Interviewer: What surface does this minibinder cover on its target, the tRNA-uridine aminocarboxypropyltransferase from Piscirickettsiaceae?

The target sequence is: MSRPVCPHCQRLQALCLCDALVSQSPEVRVLFLQHPLEQRHPKNTAWLTHLCLAGSRLEVGERFDPVTLQRWLCPAPGVQSVLLYPPDAAGGGPVWSGSENRQPHALSSLQLVVLDGTWKKTNRMIYQNPALQALPRYPLPEQGYSRYQIRQARQSHQRSTLEATVQALNALEQRPDGYADLLQVLEALQSQWQSHLPTSPAGRNPR

The 80-residue starting binder is: QITKKELIEVKEKEEKVLYYNEKKKKQEVKEALVTQEVYDVIIGGKKYRLFIATFIDDNGKRVELKKQLIPIEVVKLLEQ

Predicted starting complex, target first:
Amino acid sequence: MSRPVCPHCQRLQALCLCDALVSQSPEVRVLFLQHPLEQRHPKNTAWLTHLCLAGSRLEVGERFDPVTLQRWLCPAPGVQSVLLYPPDAAGGGPVWSGSENRQPHALSSLQLVVLDGTWKKTNRMIYQNPALQALPRYPLPEQGYSRYQIRQARQSHQRSTLEATVQALNALEQRPDGYADLLQVLEALQSQWQSHLPTSPAGRNPR
Amino acid sequence: QITKKELIEVKEKEEKVLYYNEKKKKQEVKEALVTQEVYDVIIGGKKYRLFIATFIDDNGKRVELKKQLIPIEVVKLLEQ
């Protein structure tokens, strides 16, 4: 409470990004599950992405009450949740067959579940929540490689939560640039860091 | 098997449907009139809510989008 915080974007008032936010209404529902240690990270994109996506939900935790989590995963009758996560990671899981077979789906009956955290934190969230372990998984091309292969390739550019969500929504809704406006928020965040914030000299980004 | 089935609700709504276009050999999204039927059913002495959604495809055929059976206890939690 010692420094003022923007009540909407929840960043320090001096670092407010509300002017950069956009508003989009996805047909596919979005649930963000954010690791508690990511909540205050200054470069975290999950809350900002949530603010841009009307009807989305964001909840913070590592282990959730099973009844509560089930309510979030089935927010209305007929909604199928799919986890944005590699099928061969965190003990593995089923691939969402709707992305590969000819079964039709109403977009409003799909929910994309996005975990926000490092690889290690999200792995732990999956192991600690059986309902997450059981979800069918929706991989993206950049997330289609195993974690082992990515680590051996050394320098993979890890997608932010914002970027992963945009790519998944574009693919699921068959709109190649449908949610690209959210990338303006990421650009604004990156520009803010380049203009001299806590770990950098003024106007320069250290390596 | 179902030992009791009671229709609760029928709704129709225009929705965006992701489907496979056989001529283009790719998935597409289109606007379609979706019919949803809701039943209360008893199976093995237990109460469930059954949701069935269909739409009419490009060939005029009624196609099932979803058939879902939810325990009535879960339905009550969603309504609270």

Designer: Mostly loops. The binder's first strand pairs backbone to backbone with target His105 and Leu107, while its other strands cover target Pro104, Pro77 and Gly78. All structures and outcomes here are computed, not measured.

Interviewer: Each trial is compared with the best design so far, the parent sequence. How do Y20I and E64V fare together?

Designer: They come out far behind in the prediction. In the parent, binder Tyr20 rests against target Arg102, and the backbone of binder Glu64 hydrogen-bonds to target Gln103. The variant cannot be placed reliably, so contacts don't show which mutation is responsible.

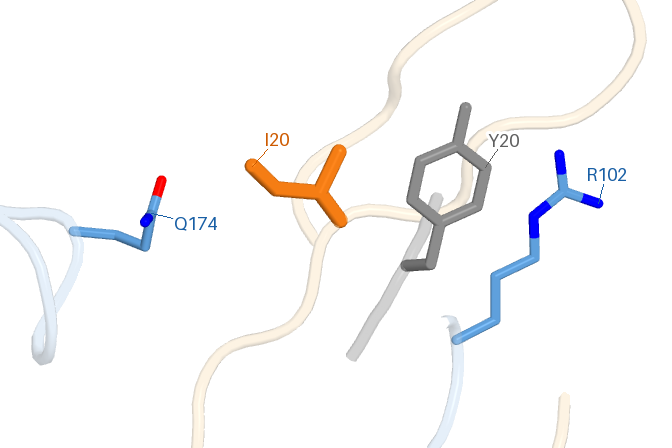
Y20I is overlaid on the parent's pose near target Arg102 and Gln174, with the old side chain gray, the new one orange and target residues blue. Dashes in these pictures mark polar contacts in a single prediction; some don't hold up in repeat predictions, and the text doesn't count them.

Interviewer: What about L77R, in the binder's helix?

Designer: It scores level with the parent, which stays. The leucine only grazes target Arg71, and the arginine finds no lasting partner. Binder Tyr19 picks up target Pro104, without evident benefit.

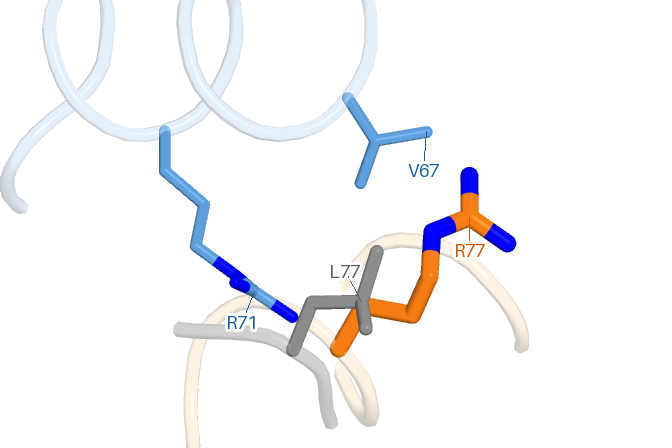
L77R is shown with target Val67 and Arg71.

Interviewer: And Q80L, at the binder's C-terminus?

Designer: That is computed to be strongly favorable, and it enters the parent sequence. The glutamine has no stable contact, whereas the leucine settles against target Cys74, Ala76 and Pro77, a largely nonpolar patch that probably suits a hydrocarbon side chain. Binder Leu77 also gains contact with target Val67 and Arg71, and binder Leu18 with target His105.

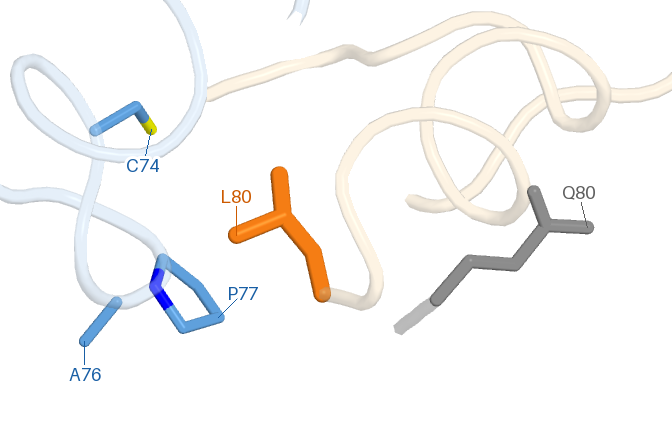
Q80L appears beside target Cys74, Ala76 and Pro77, with the old binder overlaid on the new pose.

Interviewer: What does F55L do in the third strand?

Designer: The prediction hardly moves, so the parent stands. Binder Phe55 lies against target Pro104. Leucine gives up that contact, and binder Leu65 loses target His105, suggesting that neither contact contributes much.

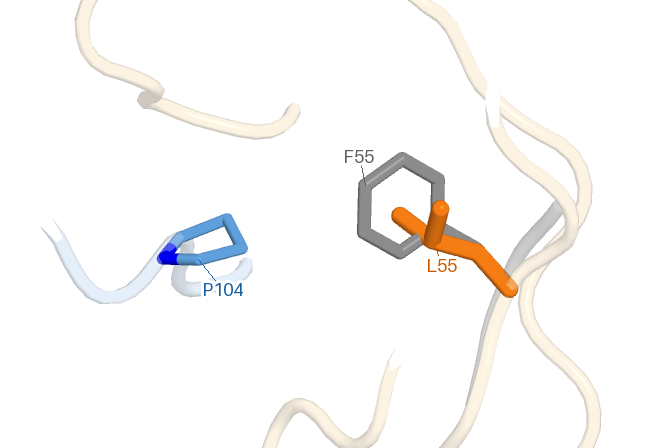
F55L is shown near target Pro104.

Interviewer: How about E79Q, just past the helix?

Designer: It ties with the parent and isn't kept. Binder Glu79 forms a salt bridge with target Arg71. Glutamine loses the charge but still leans on that arginine, so the charge pairing seems dispensable.

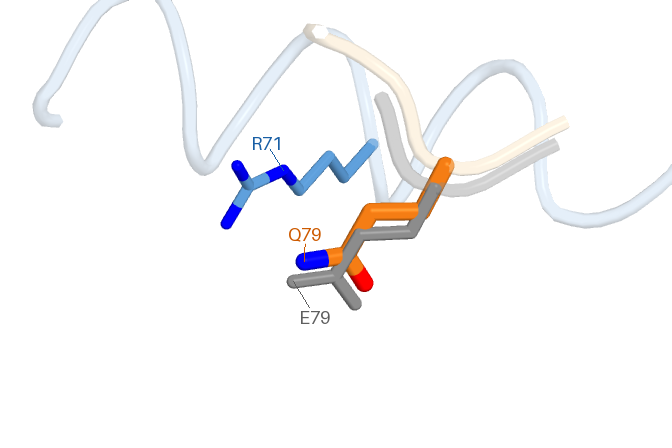
E79Q is drawn with target Arg71.

Interviewer: What happens with Q27E and F51Y, in the second and third strands?

Designer: The pair scores below the parent and is dropped. Binder Gln27 hydrogen-bonds to the backbone of target Ser99 and Asn101, while glutamate engages only Ser99. Either ring at binder position 51 meets target Pro77. The lost bond or the added hydroxyl could be the cost.

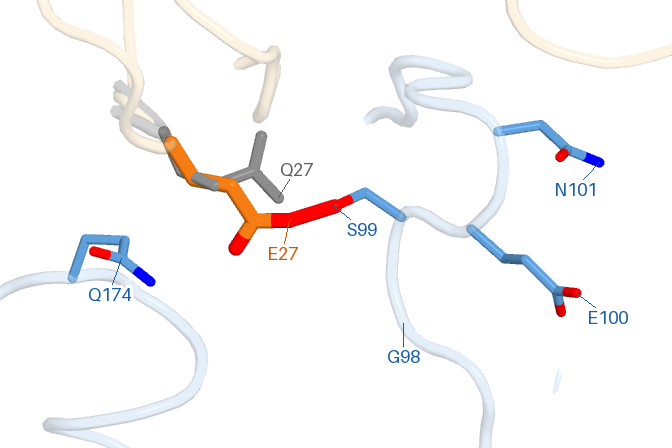
Q27E is shown with target Gly98 through Asn101 and Gln174.

Interviewer: Back in the helix, what of L77F?

Designer: It falls far behind in the prediction. Phenylalanine keeps leucine's contact with target Val67 and its backbone hydrogen bond to target Arg71, but binder Glu79 stops resting against that arginine. The larger ring may disturb its neighbors, though the contacts hardly explain so large a drop.

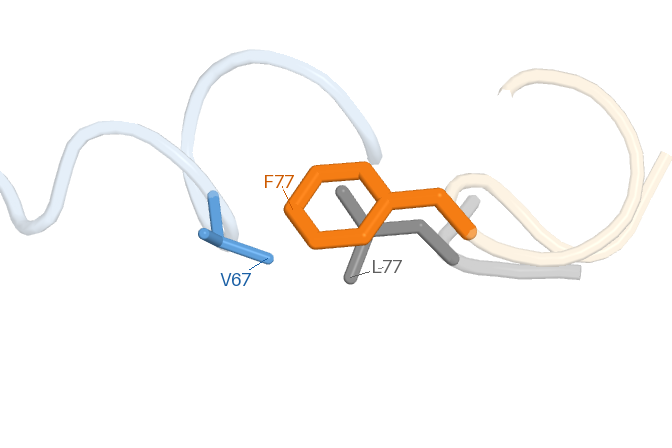
L77F appears next to target Val67.

Interviewer: And Q27E together with A53F?

Designer: They come out ahead in the prediction, and both are carried forward. In the third strand, binder Phe53 reaches target Pro77 and Gly78, where alanine has no lasting contact. Binder Glu27 hydrogen-bonds to target Ser99 and Gln174, and binder Lys66 to the target's Gly78 backbone. A ring against proline is a plausible source of the gain, but neither mutation is tested alone.

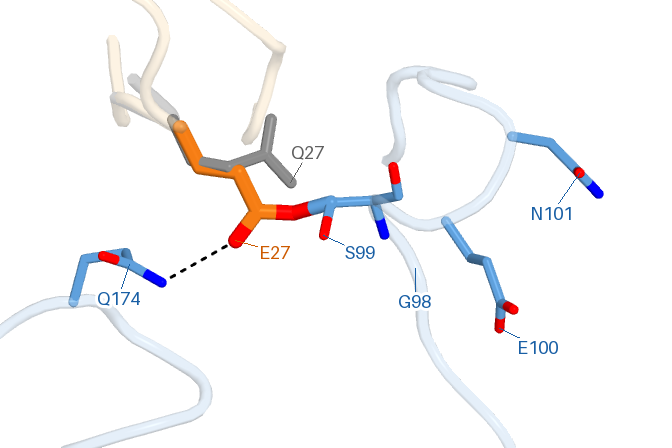
Q27E is drawn among target Gly98 through Asn101 and Gln174.

Interviewer: How do K66S and L80Q fare?

Designer: They score far below the parent. Serine at binder position 66 loses lysine's hydrogen bond to target Gly78. Binder Gln80 leaves the target's Cys74, Ala76 and Pro77 patch, and the binder's helix sheds contacts too. Since this undoes Q80L, losing the leucine probably matters, though K66S may contribute.

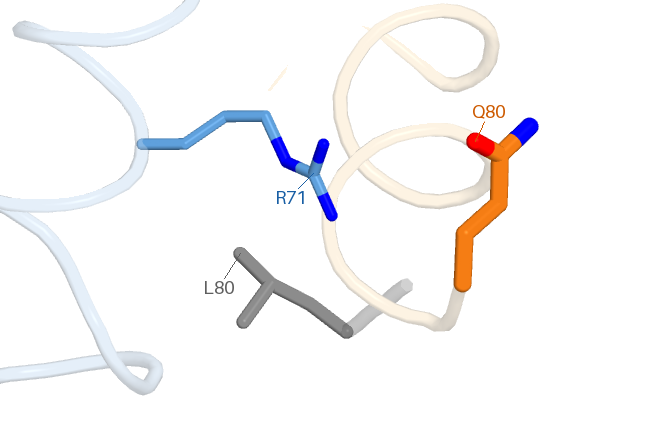
L80Q is shown near target Arg71, with the old binder overlaid on the new pose.

Interviewer: What about L78K with E79D?

Designer: That combination is computed to be strongly unfavorable. Binder Leu78 nestles against target Gln70 and Arg71, whereas lysine merely brushes Arg71 and Cys74. The shorter aspartate loses the salt bridge to Arg71, and contacts elsewhere also lapse. Lost packing and a positive charge near arginine may both hurt.

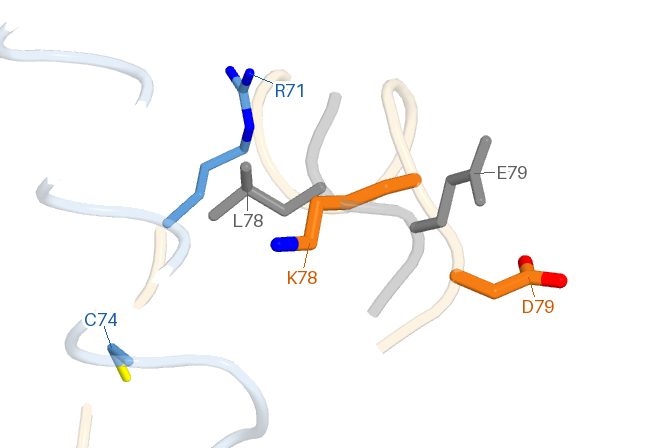
L78K and E79D appear with target Arg71 and Cys74, with the old binder overlaid on the new pose.

Interviewer: And E15S with F55Y?

Designer: They score about even with the parent, and neither is kept. Binder Glu15 hydrogen-bonds to target Ser108, which serine only skims, so that bond looks expendable. Tyrosine covers target Pro104 as phenylalanine does.

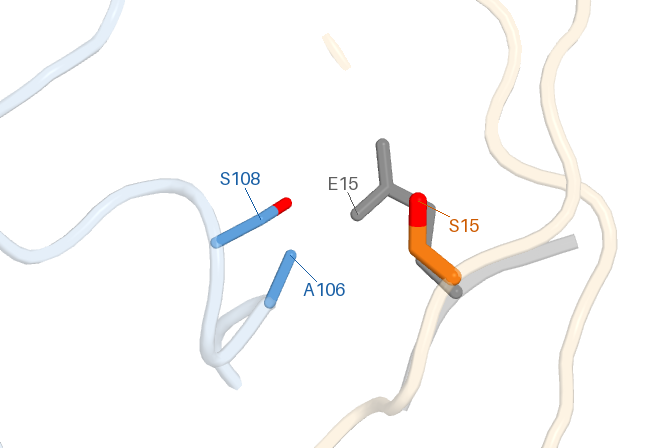
E15S is shown beside target Ala106 and Ser108.

Interviewer: What about E27F with F55Y?

Designer: This pair scores above the parent and becomes the new parent sequence. Binder position 27 trades hydrogen bonds to target Ser99 and Gln174 for a ring lying against Ser99 and Arg102. Binder Tyr55 keeps target Pro104. Aromatic rings sit well against arginine, so E27F may be the reason, although this trial doesn't isolate it.

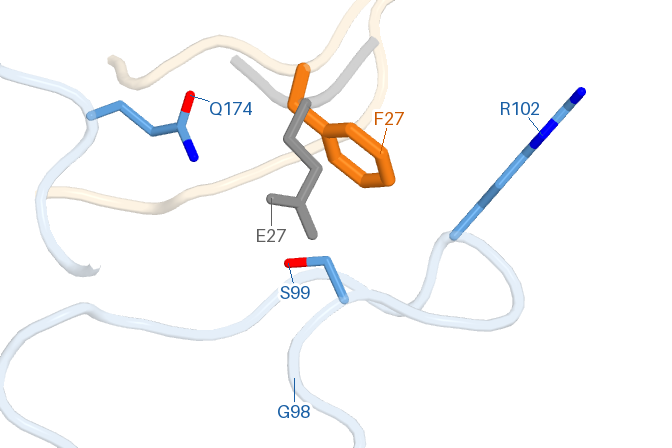
E27F is drawn with target Gly98, Ser99, Arg102 and Gln174.

Interviewer: What does Q36F do in the second strand?

Designer: It is computed to be neutral and is left out. Phenylalanine makes fuller contact with target Pro77 than glutamine does, so added contact need not improve a prediction.

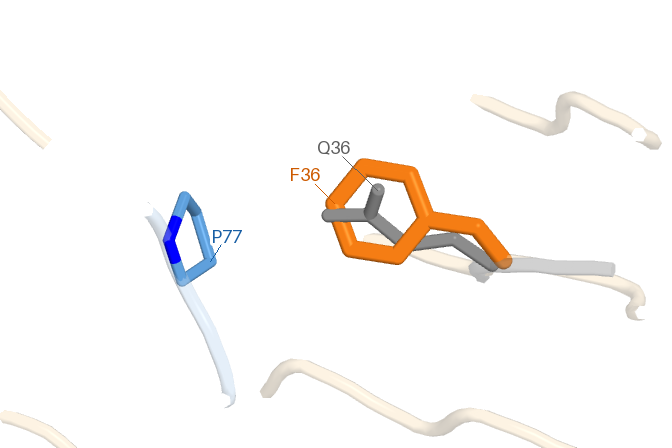
Q36F appears beside target Pro77.

Interviewer: And V29D, in the same strand?

Designer: The prediction puts it far behind. Binder Val29 tucks against target Leu107 and Gln174, and with aspartate no dependable arrangement of the complex emerges. Burying a charge beside leucine is the likely penalty.

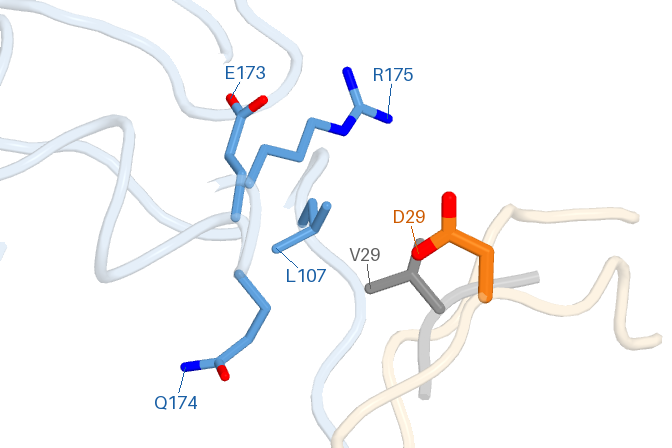
V29D is overlaid on the parent's pose near target Leu107, Glu173, Gln174 and Arg175.

Interviewer: How do Y55V and E64T do?

Designer: They score much like the parent, which remains. Valine lets go of target Pro104, and binder position 64 loses its backbone hydrogen bond to target Gln103. Binder Val17 and Phe27 gain contact with target Ala106 and Gln174 respectively, perhaps compensating.

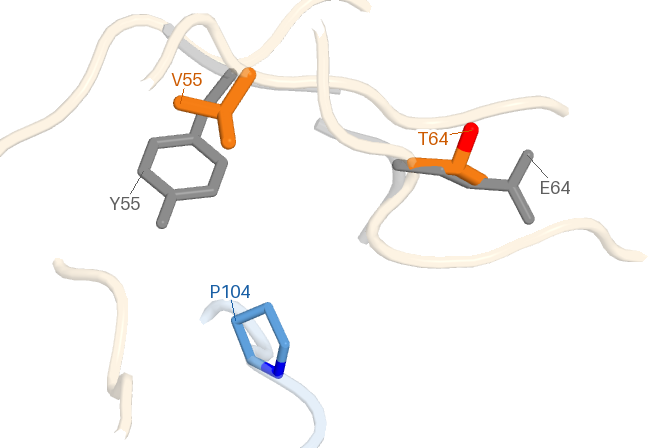
E64T and Y55V are shown with target Pro104.

Interviewer: What about Y20W with Q68F?

Designer: Together they score far below the parent. Tryptophan still meets target Arg102. Binder Phe68 replaces glutamine's hydrogen bond to the target's Gly78 backbone with packing against Pro77 and Gly78, while binder Phe51 and Phe53 lose that proline. The new ring may crowd them out, but Y20W could share the blame.

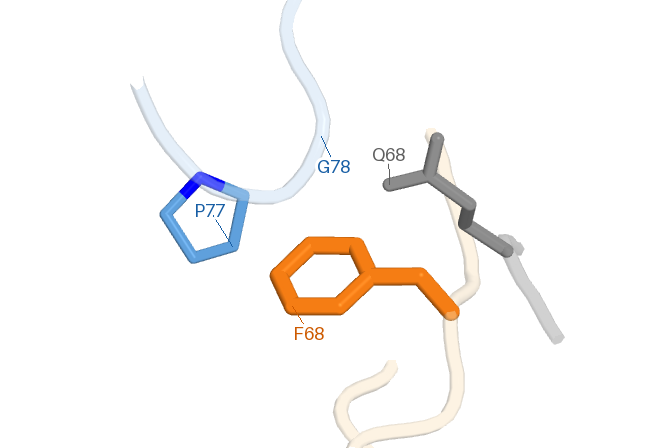
Q68F is drawn with target Pro77 and Gly78.

Interviewer: Which design is best overall?

Designer: The one carrying Q27F, A53F, F55Y and Q80L relative to the start. It comes out far ahead of the starting binder, with a confidently predicted interface.

Its sequence is: QITKKELIEVKEKEEKVLYYNEKKKKFEVKEALVTQEVYDVIIGGKKYRLFIFTYIDDNGKRVELKKQLIPIEVVKLLEL

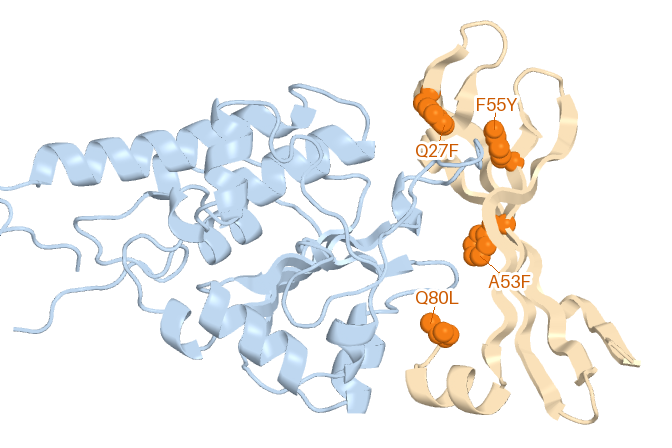
The whole final complex shows the target in pale blue and the binder in pale orange, with side chains that differ from the start as orange spheres.

Interviewer: So what does this target want from a binder?

Designer: Most clearly, the predictions favor leucine at binder position 80, against target Cys74, Ala76 and Pro77. From paired mutations, they also favor aromatic rings at binder position 53, over target Pro77 and Gly78, and at 27, against target Ser99 and Arg102. These build on the backbone pairing of binder Lys16 and Leu18 with target Leu107 and His105, and on nonpolar binder Val29.

On the binder, they favor keeping Leu77 and, less certainly, Leu78, Tyr20 and the hydrogen-bonding Gln68, while positions 15, 36 and 55 tolerate the substitutions tried. They argue against aspartate at 29 and phenylalanine at 77, and against the pairs L78K with E79D and Y20W with Q68F.